A methionine sits on the exposed face of a helix in our target, a metal-sensitive transcriptional regulator from Microbacteriaceae. Around it lies a strip of greasy side chains bordered by polar ones. Every structure and binding effect here is computed, and none has been tested at the bench.

The target: MNESTETETAPHQHGYISNKDGYRKRLRRIEGQARGLQGMVTDEKYCIDILTQISAMTNALQSVALGLLDDHLNHCVVDAAAAGGEEADLKMREASAAIARLVRS

The starting binder, a 74-residue miniprotein: SNEELLEVVSEWKALLKLMKEFNKFLEDPNNNPIDDDDIDKIIEKIRKFRSEMRSRSESIDEKLEKVLKESSSS

Computed backbone of the complex, before any changes:
Amino acid sequence: MNESTETETAPHQHGYISNKDGYRKRLRRIEGQARGLQGMVTDEKYCIDILTQISAMTNALQSVALGLLDDHLNHCVVDAAAAGGEEADLKMREASAAIARLVRS
Amino acid sequence: SNEELLEVVSEWKALLKLMKEFNKFLEDPNNNPIDDDDIDKIIEKIRKFRSEMRSRSESIDEKLEKVLKESSSS
């Protein structure tokens, strides 16, 4: 279907980069969760119920972040580490910072 | 070395797997804090997950800094 997907330099196909569509759908669902929270505030719902919904949304965002970072490690970071050099150092430091943020949140 | 960097990436993948397990634990209704019968047990599991994730993250970062310093000394 999408004939111009060969912009990546990878030589073999694991199929399309369908991760993009999947992430967009998950984020769209999370957008709906945020709209639900706005409605709960407007309706003056019990604070604990709102906090419960916030926790659910936080977990959903965390799941997306872990998926994105896992994809990044498996593709960009592994390739850079195998090649070495200044690009590898940059990629490793970027990944370290991103992981630290996830661990601390 | 490239091999040491790849080891760091492998350790990060294991850490991400642990973080995914923690997220699944938090989402599981049977482990949700709403179940008061096991609240102390649930709190202790949360503390153990967080402690292990922080410990692994710190250990991996220490290893990475050593590897990057070695590669920059040339």

That methionine is the target's M92. The binder's first helix runs from there along L73 and L66 toward N59, while its second follows D89, R93, S96 and V103. Edited residues always belong to the binder, and the partners they touch to the target. Each mutant is compared with the baseline, the best design so far.

We begin with V9M+L26F+R54Y+L68R. In the first helix, V9 rests on M92 and L26 grazes N59; in the second, R54 skims V103 and L68 lies against D89 and R93. After these edits, the binder is predicted to bind far more loosely. No reliable pose emerges, so the cause can't be traced.

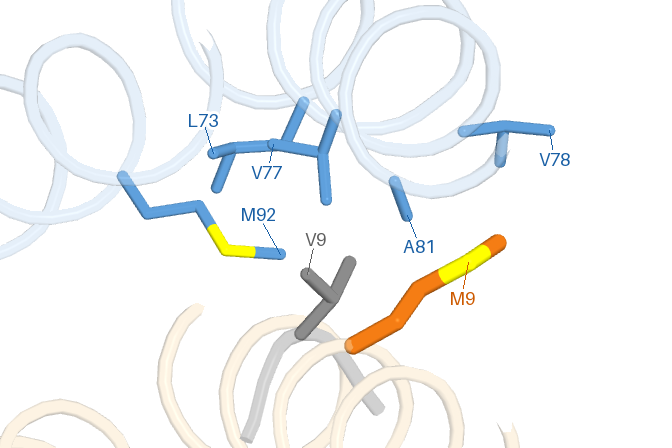
V9M near target L73, V77 and M92, with the old side chain gray, the new one orange and target residues blue. Each close-up shows one of several predicted models, with close polar atoms joined by dashes; a bond that most other predictions lack is treated as absent in the text.

In L6W+L16R+L26F+L64F, the outgoing leucines touch A81 (L6), L69, D70 and L73 (L16), N59 faintly (L26) and M92 (L64). Here the edits sharply lower predicted binding. The complex is too uncertain to read, though putting arginine's charge against target leucines is plausibly costly.

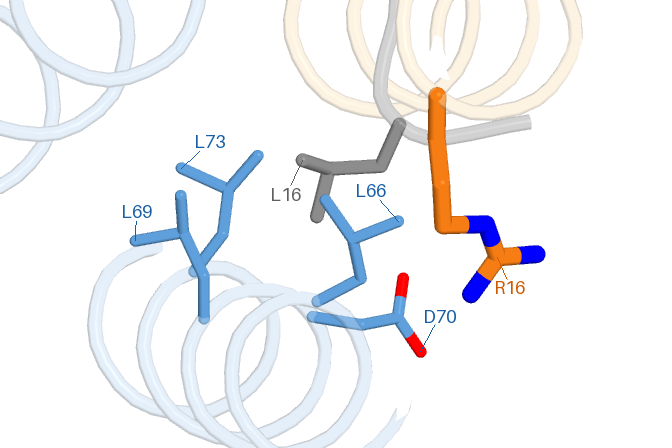
L16R beside target L66, L69, D70 and L73.

L16F+E27F changes that central leucine and E27, which leans on N59. The predicted consequence is weakened binding. F16 reaches additionally to L66 and I99, and F27 to A56, but the binder's K20 loses its salt bridge to D70. Extra bulk may disturb the neighbors' fit.

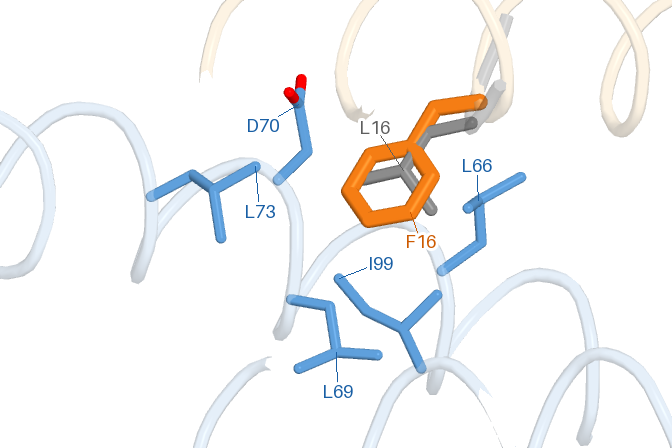
L16F with target L66, L69, D70, L73 and I99.

V9Y+K13Q replaces the valine on M92 and a lysine that hydrogen-bonds to N74. After this pair, the binder is expected to hold much more loosely. Y9 meets L73, N74 and V77, Q13 has no lasting partner, and the binder's N2 and L5 lose their hold around A81, A82 and M92. The large ring may pry that end of the helix away.

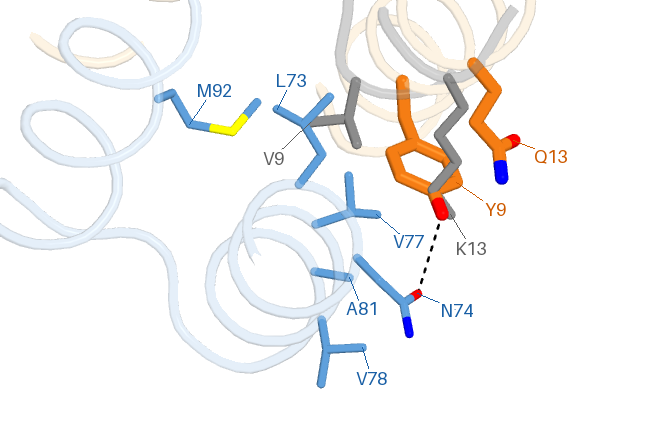
V9Y and K13Q near target L73, N74, V77 and M92.

L16M+M53D alters the leucine over L69, D70 and L73, plus a second-helix methionine that brushes V103. Here modeled binding drops steeply. There is no trustworthy pose, but aspartate is a poor helix former and may not suit these greasy surroundings.

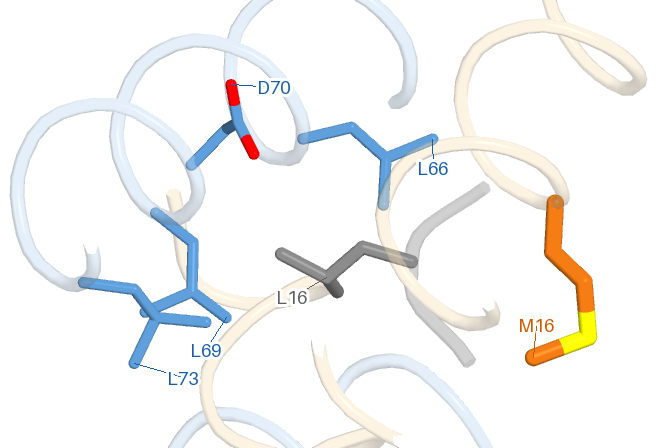
L16M, overlaid on the baseline's pose, with target L66, L69, D70 and L73.

L16A+S57G trims the same leucine and the serine that touches V103. The computed consequence is greatly weakened binding. A16 only just reaches L69, and G57 has no steady partner. Both edits give up contact, and glycine may also loosen the helix.

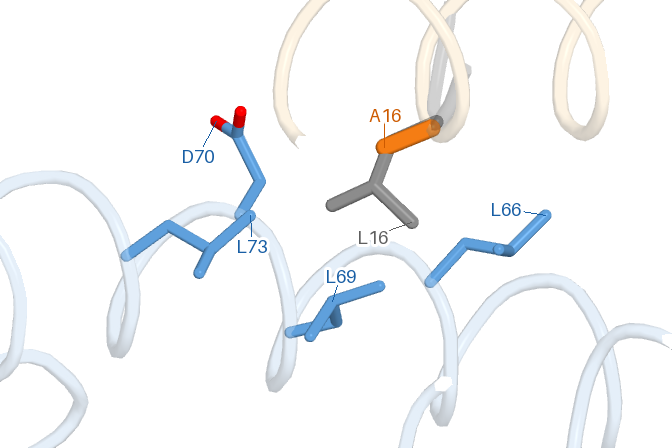
L16A facing target L66, L69, D70 and L73.

L6K+K13R+L16I+S71E changes the residues on A81, N74 and the L69 patch, along with S71, which skims D89. After these edits, the binder is expected to bind far more weakly. R13 gains a salt bridge to D70 and I16 keeps leucine's partners, but K6 shifts to A82 and the binder's L5 leaves A81. E71 also puts a negative charge beside D89, and that repulsion may contribute.

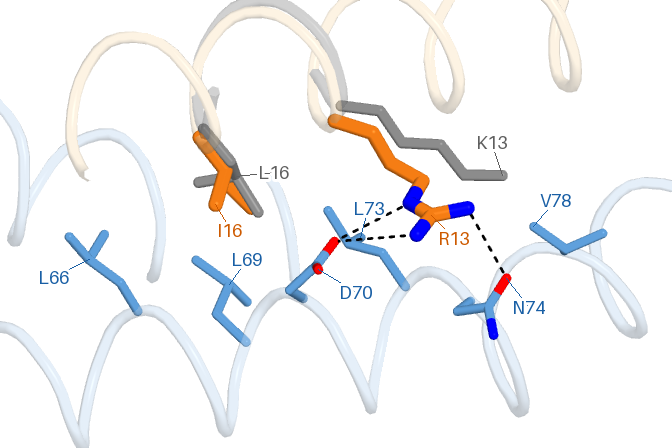
L16I and K13R near target L69, D70, L73 and N74.

K13Q+L16V+K20M+E27K works along the first helix: K13 bonds to N74, L16 covers the L69 patch, K20 touches L66 and pairs with D70, and E27 meets N59. Here predicted binding stays about level, and the baseline stands.

Q13 keeps the N74 bond, V16 retains L69 and D70, M20 lies on L66 and D70, and K27 stays at N59. The binder's K17 takes over the salt bridge, perhaps compensating. Since K13Q is tolerated here, V9Y looks the likelier culprit in their earlier pairing.

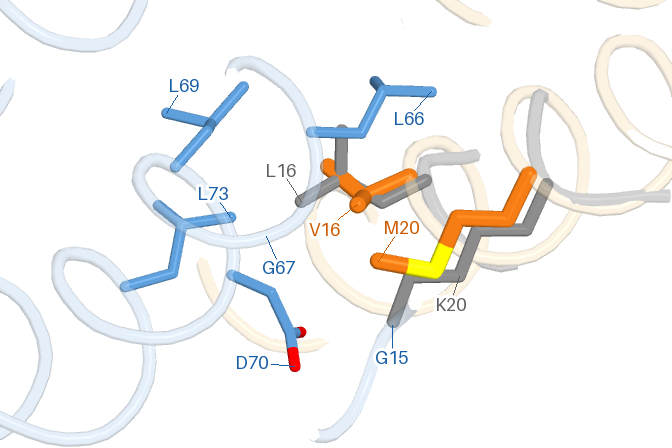
L16V and K20M with target L66, L69, D70 and L73.

W12F+L16V shrinks L16 and the tryptophan nestled among L73, M92, A95, S96 and I99. The expected consequence is preserved binding, with no change of baseline. F12 reaches all the same partners, so a smaller aromatic ring seems sufficient. V16 holds only L69, but the binder's K13 and L15 pick up L73 and I99.

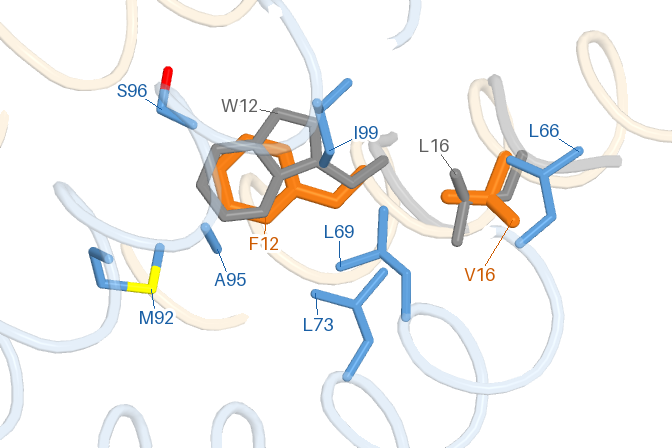
W12F and L16V among target L69, L73, M92 and I99.

V8L+L16F enlarges a valine touching M92 and the leucine on the L69 patch. After these edits, the binder is predicted to hold much more loosely. No dependable pose appears. F16 did allow one alongside E27F, so crowding from L8 is a possibility, though unproven.

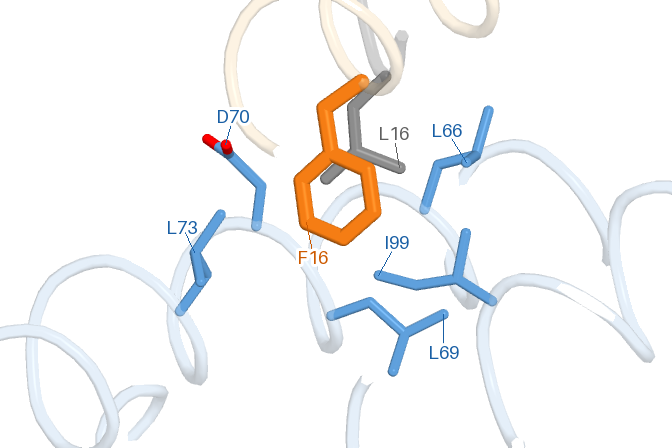
L16F near target L66, L69, L73 and I99.

L6F+N23T swaps the leucine on A81 and an asparagine that hydrogen-bonds to the backbone of N59. Here the pair lowers predicted binding. F6 spreads over V78, A81 and A82, while T23 merely grazes N59, Q62 and L66. Threonine may be too short to make the bond.

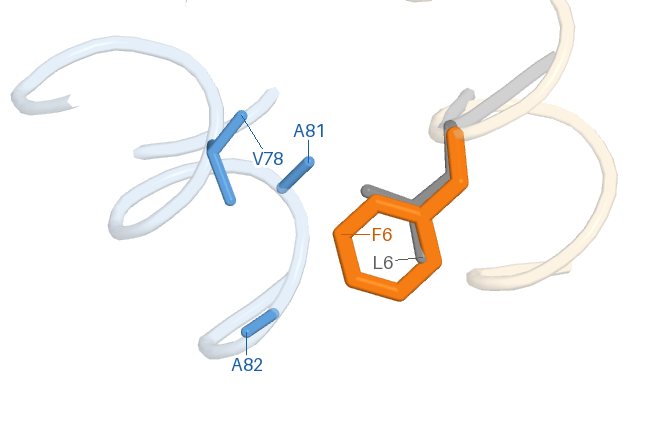
L6F against target V78, A81 and A82.

V9A+S57D edits the binder's contacts with M92 and V103. The modeled consequence is weakened binding. A9 loses M92 and scarcely reaches V77, while D57 stays against V103. Both the lost packing and a charge on a greasy surface could hurt.

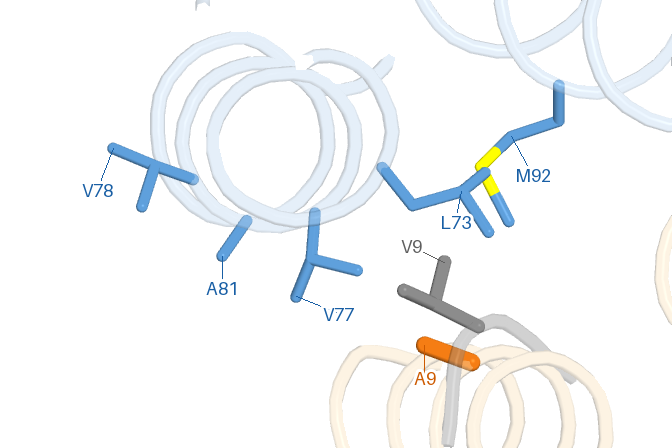
V9A near target L73, V77 and M92.

L26F+E65A replaces the leucine skimming N59 and the glutamate paired with R93. After these edits, the binder is predicted to bind more loosely. F26 remains marginal, A65 finds no partner, and the binder's S57 slips off V103. The ring apparently adds nothing to offset the lost salt bridge.

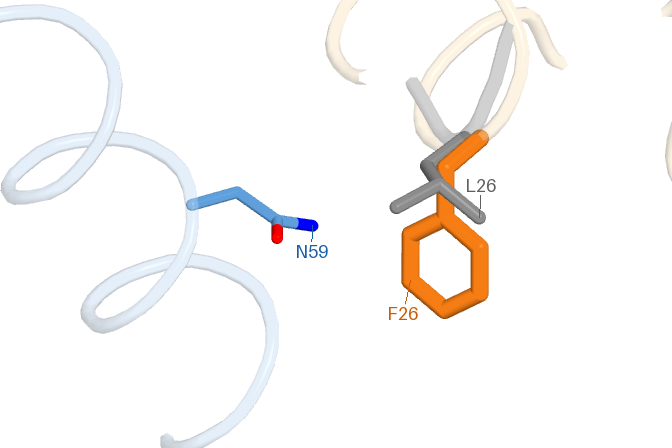
L26F beside target N59.

S57Y+S71R replaces two second-helix serines, one against V103 and one just reaching D89. Here the edits raise predicted binding, and both enter the baseline.

Y57 lies across I99 and A100 and hydrogen-bonds to S96, including its backbone, a good use of a greasy ring with a polar tip. R71 forms a salt bridge with D89, where glutamate met a like charge, and bonds to the backbone of G85. Either edit or both could explain the gain.

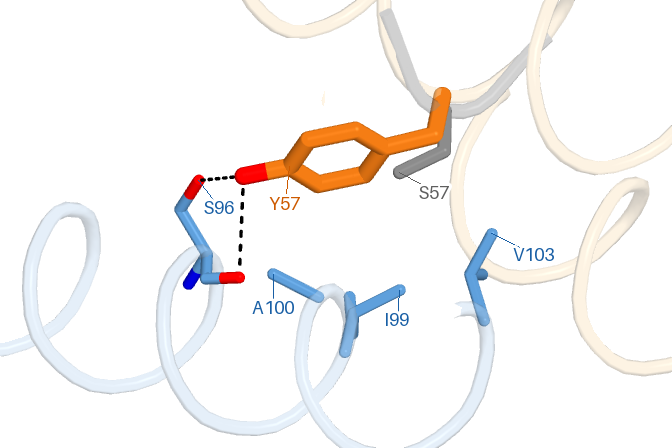
S57Y with target S96, I99, A100 and V103.

On this baseline, K13H+R54T+Y57N+L68R changes the lysine on N74, the arginine near V103, the new tyrosine, and the leucine against D89 and R93. The predicted consequence is severely weakened binding.

H13 bonds to D70 and N74, T54 stays peripheral, and the binder's R50 gains backbone bonds to the target's tail. But N57 touches only V103, R68 faces the like-charged R93, and the binder's E65 loses its salt bridge there. Those losses seem to dominate.

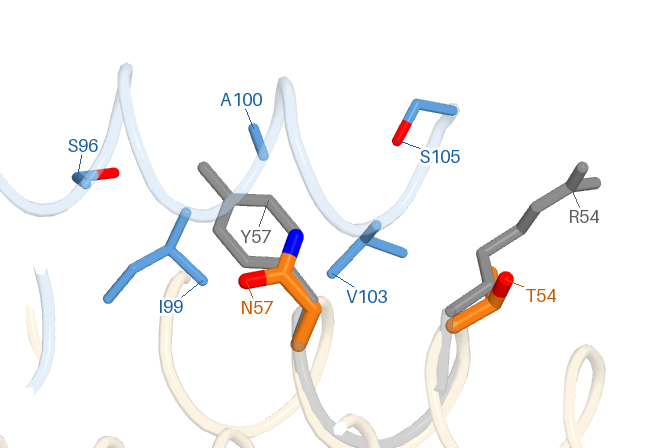
Y57N and R54T near target S96, I99, A100 and V103.

L5I+K13M+M53G+E65H alters L5 on A81 and M92, K13 on N74, M53 near V103, and E65 opposite R93. After these edits, the binder is expected to bind far less tightly. I5 keeps only M92, M13 touches L73 without the N74 bond, G53 remains marginal and H65 is unpartnered. The binder's L6 and R71 lose contacts too, suggesting that this whole end sits less snugly.

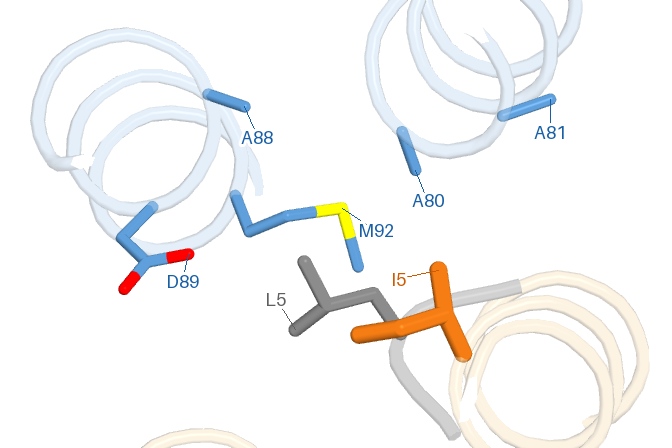
L5I near target A81, A88 and M92.

K13Q+K20Q neutralizes the lysines that meet N74 and, at position 20, L66 and D70. Here computed binding holds roughly steady, so the baseline keeps its lysines. Q13 still bonds to N74 and Q20 still touches L66, suggesting that these contacts matter more than the charges.

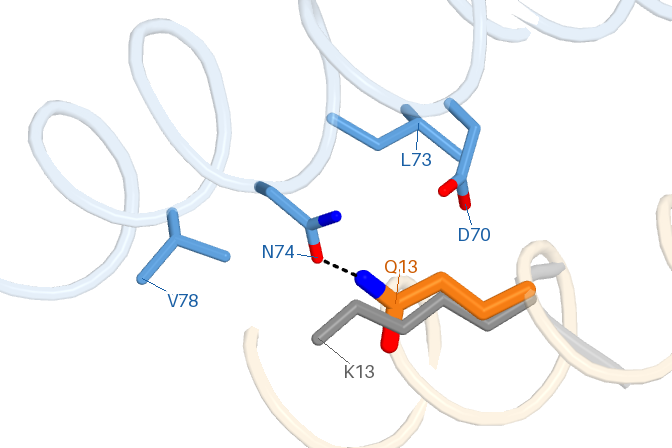
K13Q with target D70, L73 and N74.

L26E+E27Y+P29V+N30I reworks the end of the first helix, where L26 grazes N59, E27 rests on it, and P29 and N30 have no steady partners. The predicted consequence is strengthened binding, and all four edits join the baseline.

I30 settles onto S55, A56 and N59, while the binder's N23 adds a backbone hydrogen bond to N59 and a contact with S63. E26 and Y27 only brush the target, and V29 stays clear. The longer interface is a plausible explanation, and removing proline may help the helix, but no edit is isolated.

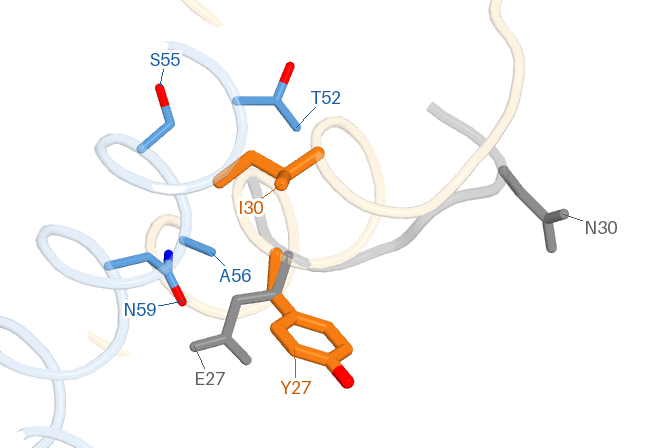
N30I and E27Y, with the two binders overlaid, near target T52, S55, A56 and N59.

The best design overall therefore carries L26E+E27Y+P29V+N30I+S57Y+S71R. It is predicted to bind better than the start, with a confidently modeled interface.

Its sequence: SNEELLEVVSEWKALLKLMKEFNKFEYDVINNPIDDDDIDKIIEKIRKFRSEMRSRYESIDEKLEKVLKERSSS

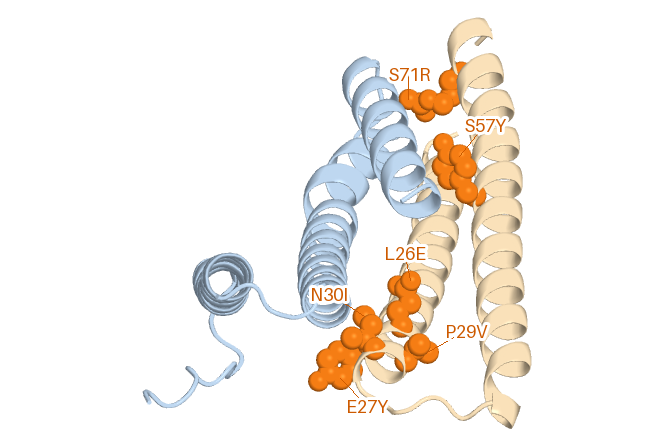
The final complex, with the target pale blue, the binder pale orange and side chains that differ from the start as orange spheres.

What does this target want? The predictions favor a closely fitted greasy core: binder L5, V8, V9 and L64 around the target's M92, L6 beside A81, an aromatic ring at 12, leucine or valine at 16, and M19 against L66, L102 and V103. Along the edge, they favor a hydrogen bond to N74 from lysine or glutamine at 13, a long side chain at 20, and asparagine at 23 for N59. The best design adds isoleucine at 30 against S55 and A56, tyrosine at 57 spanning S96 to A100, and arginine at 71 opposite D89.

The predictions disfavor mutants with a larger or smaller residue at 9, a ring or alanine at 16, glycine in the second helix, or like charges facing the target's D89 and R93. These edits all came in combinations, so each warning is an inference.